The target's only tryptophan lies on a β-strand beside a phenylalanine, at a site formed by strands, a loop and helices rich in charged side chains. The protein is a putative pre-16S rRNA nuclease from Brockia lithotrophica, possibly one domain of it, and the binder is a nanobody.

Target sequence: MGRVLALDVGTRTIGVAVSDPLGITAQGLETIFRRGGNEYARLLELLEKYEVTTVVIGYPRHLDGRPGETARQAEDVARFLAKRTDVEIVFWDERLTTQEALRALREAGASPARKKERKDVLAAQLLLDSYLRRRKGGTP

Starting nanobody: QVQLVESGGGLVQPRGSLRLSCAASGFTSDIIAMSWYRQAPGKEREMVSTIFSSSGSTNYSDSVKGRFTISRDNAKNTVYLHMNSLKPEDTAVYYCNANIINRNPWGQGTQVTVSS

The predicted pose of the binder on its target:
């Protein structure tokens, strides 16, 4: 009955979004800057604060199905969480959410600097929204 | 579509050994990680071990660390759980699970019973 946390894992940052307690809506939360492992302490803090039970991790894939350039980073985060917590880990398709985030920021007139600042959080939010919608539509 | 089929369960004496197999078929290139879970009667399912396809990295629960080894045969698309020094508390149904983008399929499970 806990919340869902979504992660857009990059080489330098992790975009974070969280669901409401009922798992209906996605809210962008923050960007974690990856610095010598500090990101992992922050993730554990967020999991506890929001009583997270499921972590959705975007998995980068090329259109031909090959792992994308940050797939190892996503796997490393998943390995850490599996070692330190009991959360359920789900990998989710992010091929389109990053492009959707950038398109939305362009349509809102965001500057190049603001696009970078907000892209990771918006991508995580779109990823989470995609997961929540499909989970409801695909309920067994 | 990925299907997972476990095998190798059975009855074994304490301190014995057993090897479980999980054969994956279908679009196996989509698999990011494969895991073994177990569920003893009246208990919640728990993670036993995971192996990641890209890195080959492994993870083990504390209760099995040093006794169980997970491995993968890429040619056969099969993951193994080598169980040594078995104890009665290892008695459970063992399930194979795959992490696939957008899906987490499960096998049907295989019973492992360690007699006292």
């Amino acid at each position: 009955m806990g919340r869902v946390l979504a992660l857009d894992v990059g080489t330098r940052t992790i975009g974070v979004a969280v669901s409401d307690p009922l798992g209906i809506t996605a809210q962008g939360l923050e960007t974690i800057f990856r610095r010598g492992g500090n990101e992992y302490a922050r993730l554990l803090e967020l999991l506890e604060k929001y009583e997270v039970t499921t972590v959705v991790i975007g998995y980068p894939r090329h259109l031909d199905g090959r792992p994308g350039e940050t797939a190892r980073q996503a796997e490393d985060v998943a390995r850490f969480l599996a070692k330190r917590t009991d959360v359920e880990i789900v990998f989710w398709d992010e091929r389109l959410t990053t492009q959707e985030a950038l398109r939305a920021l362009r349509e809102a007139g965001a500057s190049p600097a603001r696009k970078k600042e907000r892209k990771d959080v918006l991508a995580a939010q779109l990823l989470l929204d995609s997961y929540l919608r499909r989970r409801k539509g695909g309920t067994p | 579509q990925v299907q997972l089929v476990e095998s190798g369960g059975g009855l074994v004496q304490p301190r014995g050994s057993l090897r479980l197999s999980c054969a994956a078929s279908g679009f196996t290139s989509d698999i990011i990680a494969m895991s073994w879970y177990r569920q003893a009667p009246g208990k919640e399912r728990e993670m036993v071990s995971t192996i990641f396809s890209s890195s080959g990295s492994t993870n083990y629960s504390d209760s099995v660390k040093g006794r169980f080894t997970i491995s993968r045969d890429n040619a056969k698309n099969t993951v193994y759980l080598h169980m040594n020094s078995l104890k009665p508390e290892d008695t459970a149904v063992y399930y194979c699970n795959a992490n696939i983008i957008n899906r987490n399929p499960w096998g049907q499970g295989t019973q492992v019973t360690v007699s006292s």

Every structure here, and every gain, loss or tie, is calculated rather than measured. Nanobody residues are numbered straight along the chain, and CDR1, CDR2 and CDR3 are its binding loops. Each candidate is made from the running best and compared with it.

Good or bad for predicted binding: p.Phe52Gly with p.Ser54Arg, both in CDR2 of a starting design that has no reliable pose on the target? Bad. The candidate finds no reliable pose either, so contacts cannot explain the decline, and neither swap can be blamed alone.

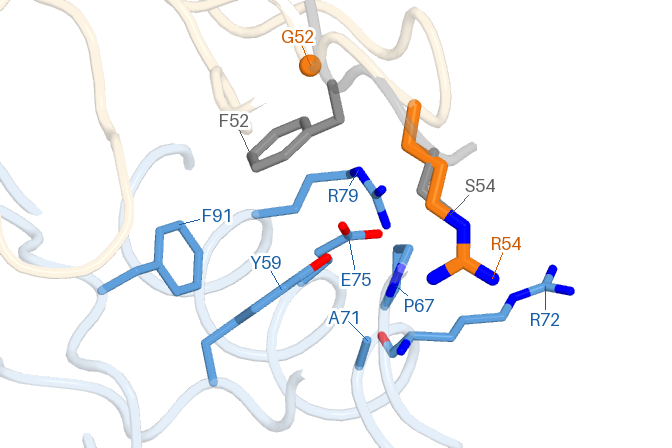
The swaps p.Phe52Gly and p.Ser54Arg near target Tyr59, Arg72, Glu75, Arg79 and Phe91, with old side chains gray, new ones orange and target residues blue. In every panel, a dashed line is a polar contact in that particular model; only those that persist from model to model count as bonds in the text.

Does p.Ser29Ala, at a CDR1 serine with no established contacts, damage the interface? No, predicted binding holds about level. The placement stays uncertain, and losing the hydroxyl seems to matter little. The starting design remains the running best.

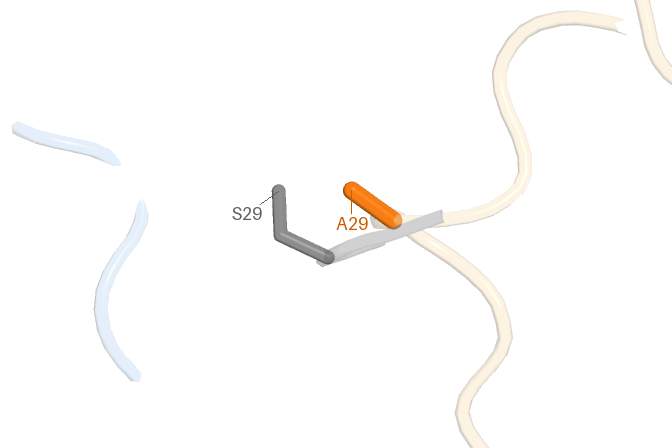
The swap p.Ser29Ala, with no target residue near enough to draw.

Is it correct that p.Ile32Tyr, at another CDR1 position without known partners, outperforms the running best? Incorrect; it is predicted to underperform. The aromatic ring may be too bulky, but with no dependable pose that is a guess.

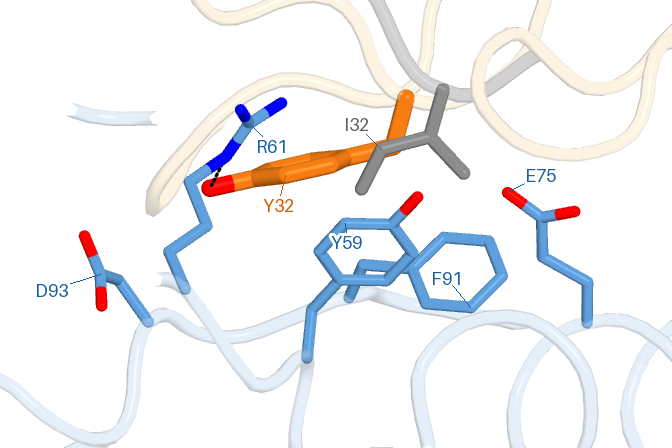
The swap p.Ile32Tyr near target Tyr59, Arg61, Glu75, Phe91 and Asp93.

Does p.Asn59Arg, replacing a CDR2 asparagine whose contacts are unresolved, give better affinity? No, predicted affinity is poorer. The nanobody still does not settle. Added positive charge may be unwelcome near the target's basic helix, though no contact shows this.

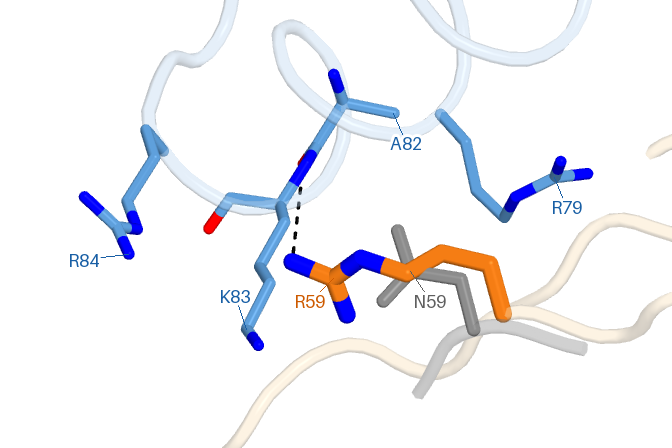
The swap p.Asn59Arg near target Arg79, Ala82, Lys83 and Arg84.

Does p.Arg103Glu, which reverses the charge of a CDR3 residue with no defined partner, reduce affinity? No, it raises predicted affinity, and this candidate becomes the running best. The nanobody now has a credible pose, yet its Glu103 makes no lasting contact with the target. The benefit may be indirect, through loop shape or overall charge.

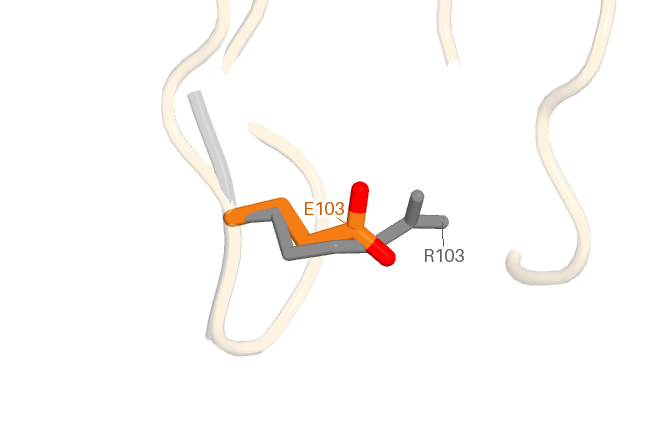
The swap p.Arg103Glu, with no target residue within drawing range.

Can p.Ser55Arg, at a CDR2 serine that grazes target Glu75 and Arg79, be regarded as beneficial? No, it is predicted to be inconsequential, and it is not kept. The arginine forms a salt bridge with target Asp76 but lies near the like charges of Arg72 and Arg79, while nanobody Phe52 loses its packing on Glu75. Gains and losses plausibly cancel.

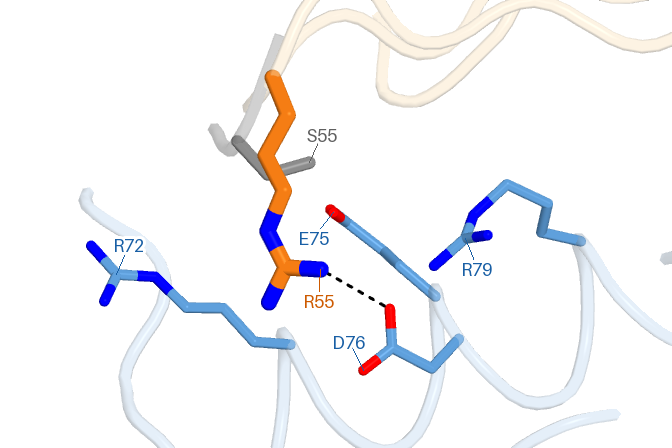
The swap p.Ser55Arg among target Arg72, Glu75, Asp76 and Arg79.

Nanobody Asn102, in CDR3, pairs backbone to backbone with target Phe91, rests against Trp92 and hydrogen-bonds to the backbone of Asp93. Is p.Asn102Leu good or bad for binding? Very bad, by prediction, and the reliable pose disappears. Leucine is similar in size, but a branched, wholly nonpolar side chain may fit poorly beside the polar groups of this strand.

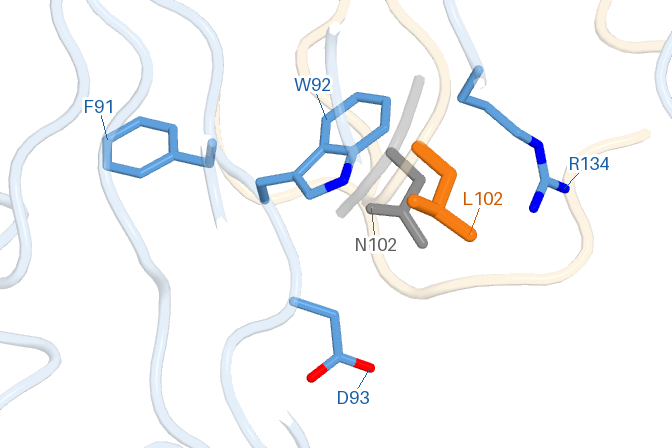
The swap p.Asn102Leu near target Phe91, Trp92, Asp93 and Arg134.

Would p.Asn104Arg, at a CDR3 asparagine lying against target Val90, damage the interface? No, it is predicted to benefit binding, and it joins the running best. The arginine packs against target Glu88, forms a salt bridge with it and hydrogen-bonds to the backbone of Ile89. Its length and charge likely let it reach partners that asparagine could not.

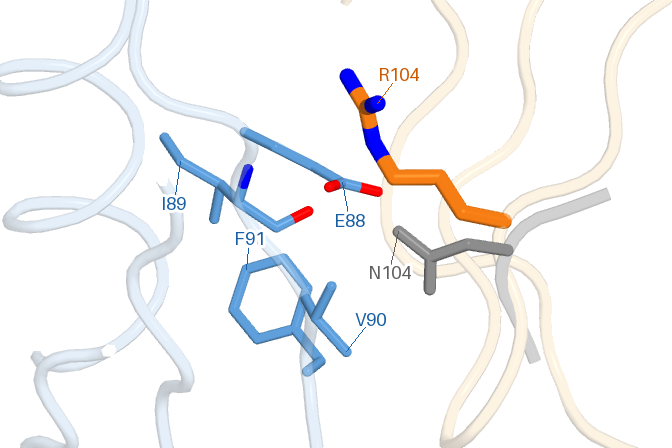
The swap p.Asn104Arg beside target Glu88, Ile89, Val90 and Phe91.

Is it correct that p.Arg104Met, replacing that arginine against target Glu88 and Ile89, outperforms the running best? Incorrect; it is predicted to fall far short, with no trustworthy pose. Methionine keeps much of the length but offers neither a charge nor a hydrogen-bond donor, which suggests that arginine's polar tip is what counts.

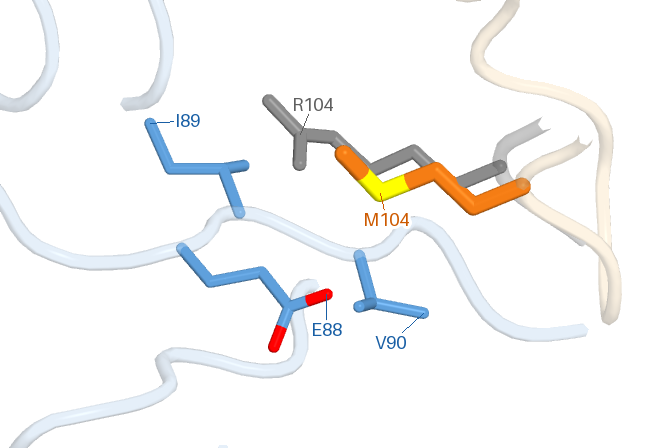
The swap p.Arg104Met near target Glu88, Ile89 and Val90.

Nanobody Phe52 lies against Glu75, Ala78 and Arg79 on the target's helix. Does p.Phe52Leu give better affinity? No, predicted affinity is far poorer, and the placement becomes uncertain. Leucine is also hydrophobic, but probably cannot cover the small alanine and the neighboring side-chain stems as a broad, flat ring does.

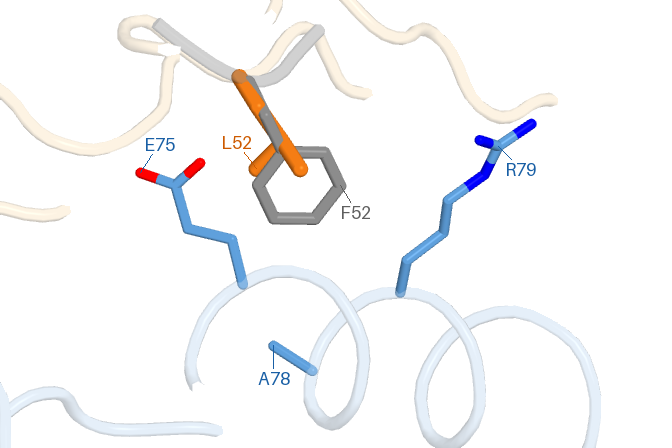
The swap p.Phe52Leu near target Glu75, Ala78 and Arg79.

Do p.Ser29Ile and p.Ile100Pro together, at residues that just brush target Arg61 and Phe91 respectively, reduce affinity? Yes, they sharply reduce predicted affinity, leaving no dependable pose. Proline could distort CDR3 where it runs along the target strand, but the paired swaps do not reveal which is responsible.

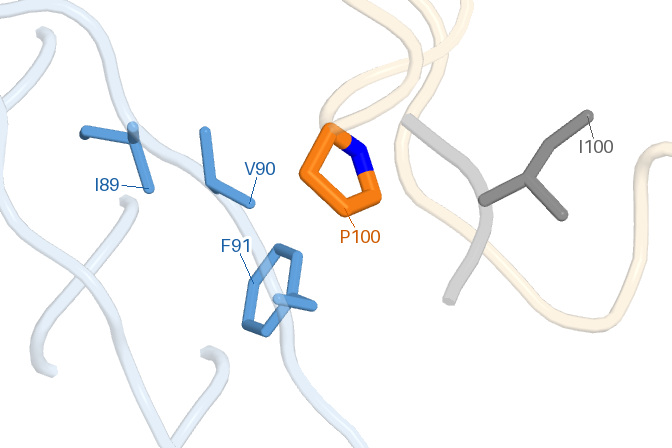
The swap p.Ile100Pro near target Ile89, Val90 and Phe91, with the candidate laid onto the earlier design's pose.

Can p.Ser55Thr, at a serine now in faint contact with target Glu75, be considered beneficial? No, it makes little predicted difference and is set aside. Threonine skims target Arg72 and Arg79, and nanobody Ser54 gains a hydrogen bond to Glu75. An extra methyl group probably offers little to this charged surface.

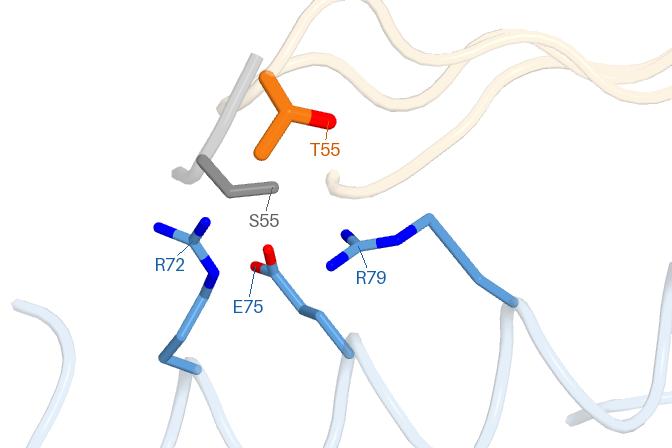
The swap p.Ser55Thr near target Arg72, Glu75 and Arg79.

Good or bad for binding: p.Asn102Lys, at the asparagine that engages target Phe91, Trp92 and Asp93? Neither, by prediction, so asparagine stays. Lysine preserves the backbone pairing with Phe91 and the packing on Trp92, but loses the bond to Asp93 and approaches the like charge of Arg134. Elsewhere, nanobody Ser54 and Asn59 gain hydrogen bonds to target Glu75 and Arg79, perhaps compensating. A flexible chain with a polar end seems tolerable where leucine is not.

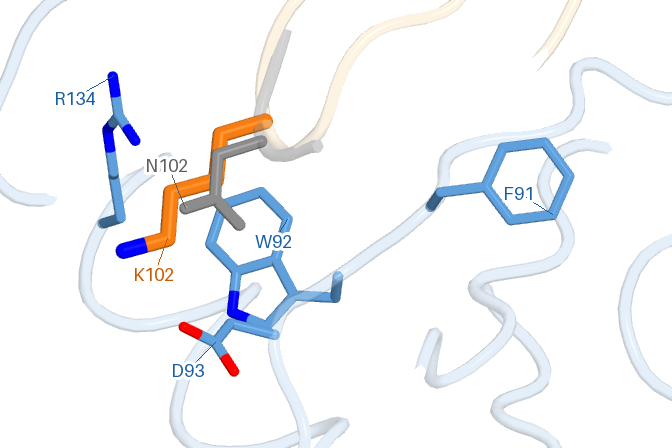
The swap p.Asn102Lys near target Phe91, Trp92, Asp93 and Arg134.

Does p.Ile100Leu, at the CDR3 residue that only grazes target Phe91, harm the interface? No, it is predicted to help, and it is carried forward. Leucine touches Phe91 just as lightly, so contacts do not explain the gain. Moving the branch away from the backbone may suit the loop's shape.

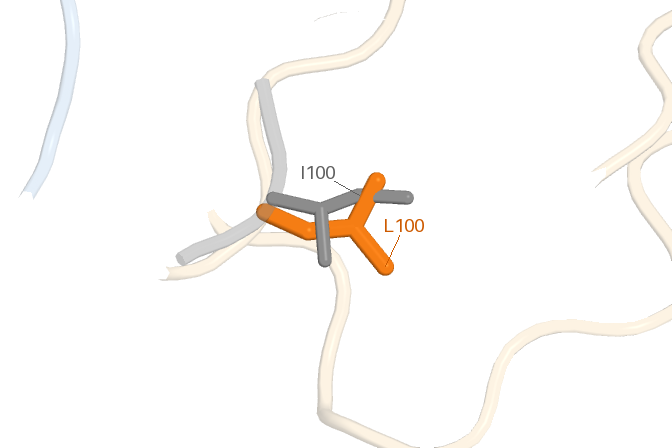
The swap p.Ile100Leu, with no target residue close enough to show.

Nanobody Asn99, in CDR3, hydrogen-bonds to the backbone of target Ile89 and packs against Phe91. Is it correct that p.Asn99Ser outperforms the running best? Incorrect; it is predicted to do worse. Serine keeps the packing but loses the hydrogen bond, probably because it is too short to reach.

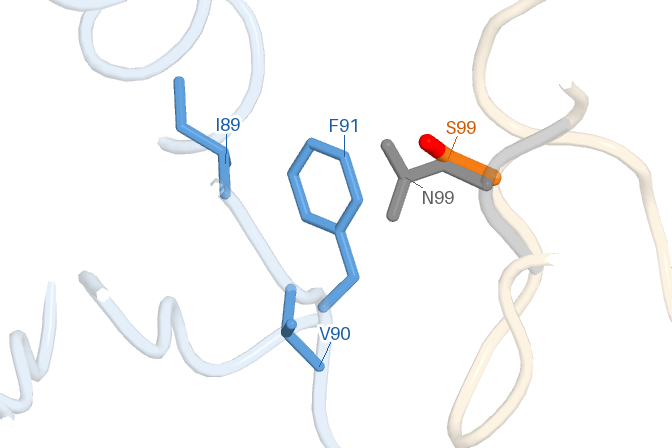
The swap p.Asn99Ser beside target Ile89, Val90 and Phe91.

Does p.Leu100Tyr, at the leucine in light contact with target Phe91, give better affinity? No, predicted affinity drops. Tyrosine still only brushes Phe91, and nanobody Arg104 adds packing on target Val90. These contacts do not account for the loss, though the larger ring may sit awkwardly in the loop.

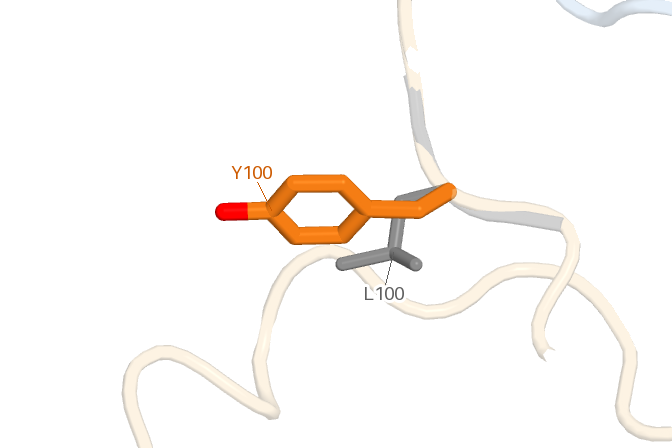
The swap p.Leu100Tyr, with no target residue near enough to appear.

Nanobody Ser55 now skims target Arg72 and Glu75, while Ile101 nestles against target Tyr59, Arg61, Trp92 and Asp93. Do p.Ser55Asp and p.Ile101Val together reduce affinity? No, they raise predicted affinity, and both enter the running best. The aspartate packs on target Arg79 and forms a salt bridge with it, and valine keeps isoleucine's partners. Nanobody Ser54 gains a hydrogen bond to Arg79, while Asn59 trades its bond to that residue's backbone for packing on target Ala82. Charge pairing is a plausible reason, but neither swap is tested alone.

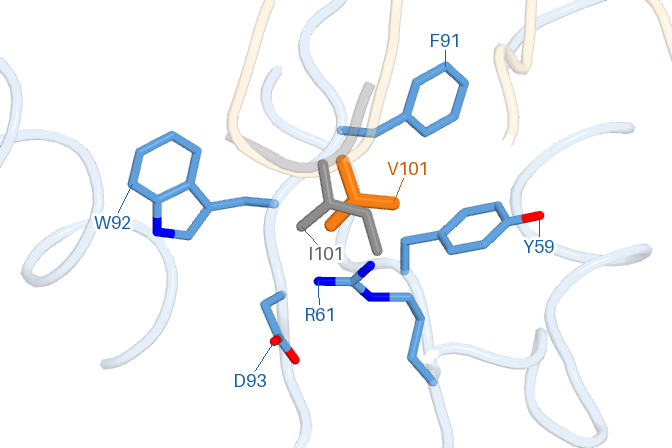
The swap p.Ile101Val among target Tyr59, Arg61, Phe91, Trp92 and Asp93.

Can p.Phe52Leu be regarded as beneficial in this updated design, where the ring covers target Ala78, Arg79 and Ala82? No, it is predicted to be highly detrimental, and the pose is lost again. The neighboring salt bridge does not appear to make up for the missing ring.

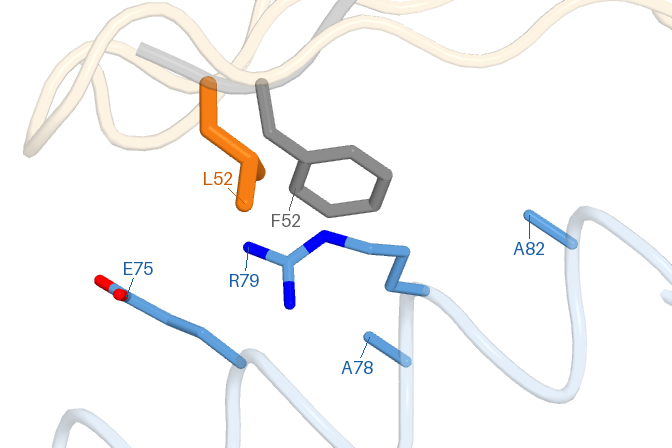
The swap p.Phe52Leu near target Glu75, Ala78, Arg79 and Ala82.

The best design overall carries p.Ser55Asp, p.Ile100Leu, p.Ile101Val, p.Arg103Glu and p.Asn104Arg. It is predicted to bind far better than the start, although its modelled interface is only moderately certain.

Final nanobody: QVQLVESGGGLVQPRGSLRLSCAASGFTSDIIAMSWYRQAPGKEREMVSTIFSSDGSTNYSDSVKGRFTISRDNAKNTVYLHMNSLKPEDTAVYYCNANLVNERPWGQGTQVTVSS

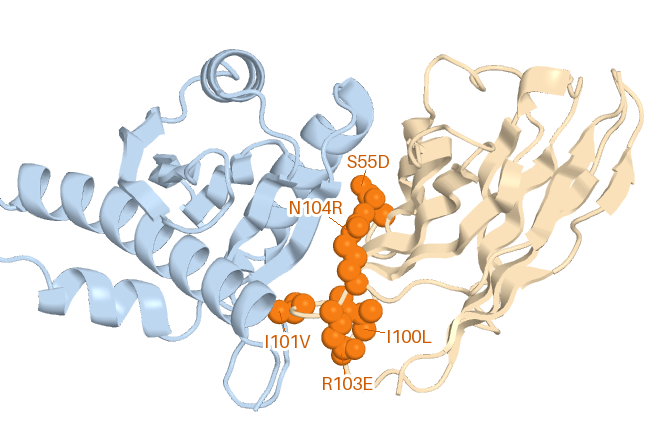
The whole final complex, with the target pale blue, the nanobody pale orange and side chains that differ from the start as orange spheres.

The predictions favor a binder that holds the target's strand with CDR3 and its helix with CDR2. Along the strand, they favor asparagine at nanobody position 99 to reach the backbone of target Ile89, and arginine at 104 to pair with target Glu88. Position 102 pairs with the backbone of target Phe91 and rests on Trp92, using asparagine or, about equally, lysine. Compact hydrophobic residues complete the patch: nanobody Val101 against target Tyr59, Arg61 and Trp92, and Ile32 against target Tyr59 and Phe91. Leucine at 100 and glutamate at 103 are preferred despite little or no direct contact.

On the helix, the predictions favor phenylalanine at nanobody position 52, over target Ala78, Arg79 and Ala82. Small polar residues surround it: Ser54 bonding to target Glu75 and Arg79, Asn59 resting on Ala82 and Lys83, and Asp55 pairing with Arg79, though that aspartate's own contribution is unproven. They argue most strongly against leucine at 52 or 102 and methionine at 104. Serine at 99, tyrosine at 32 or 100, and arginine at 59 or 103 are also disfavored, and proline at 100 remains suspect.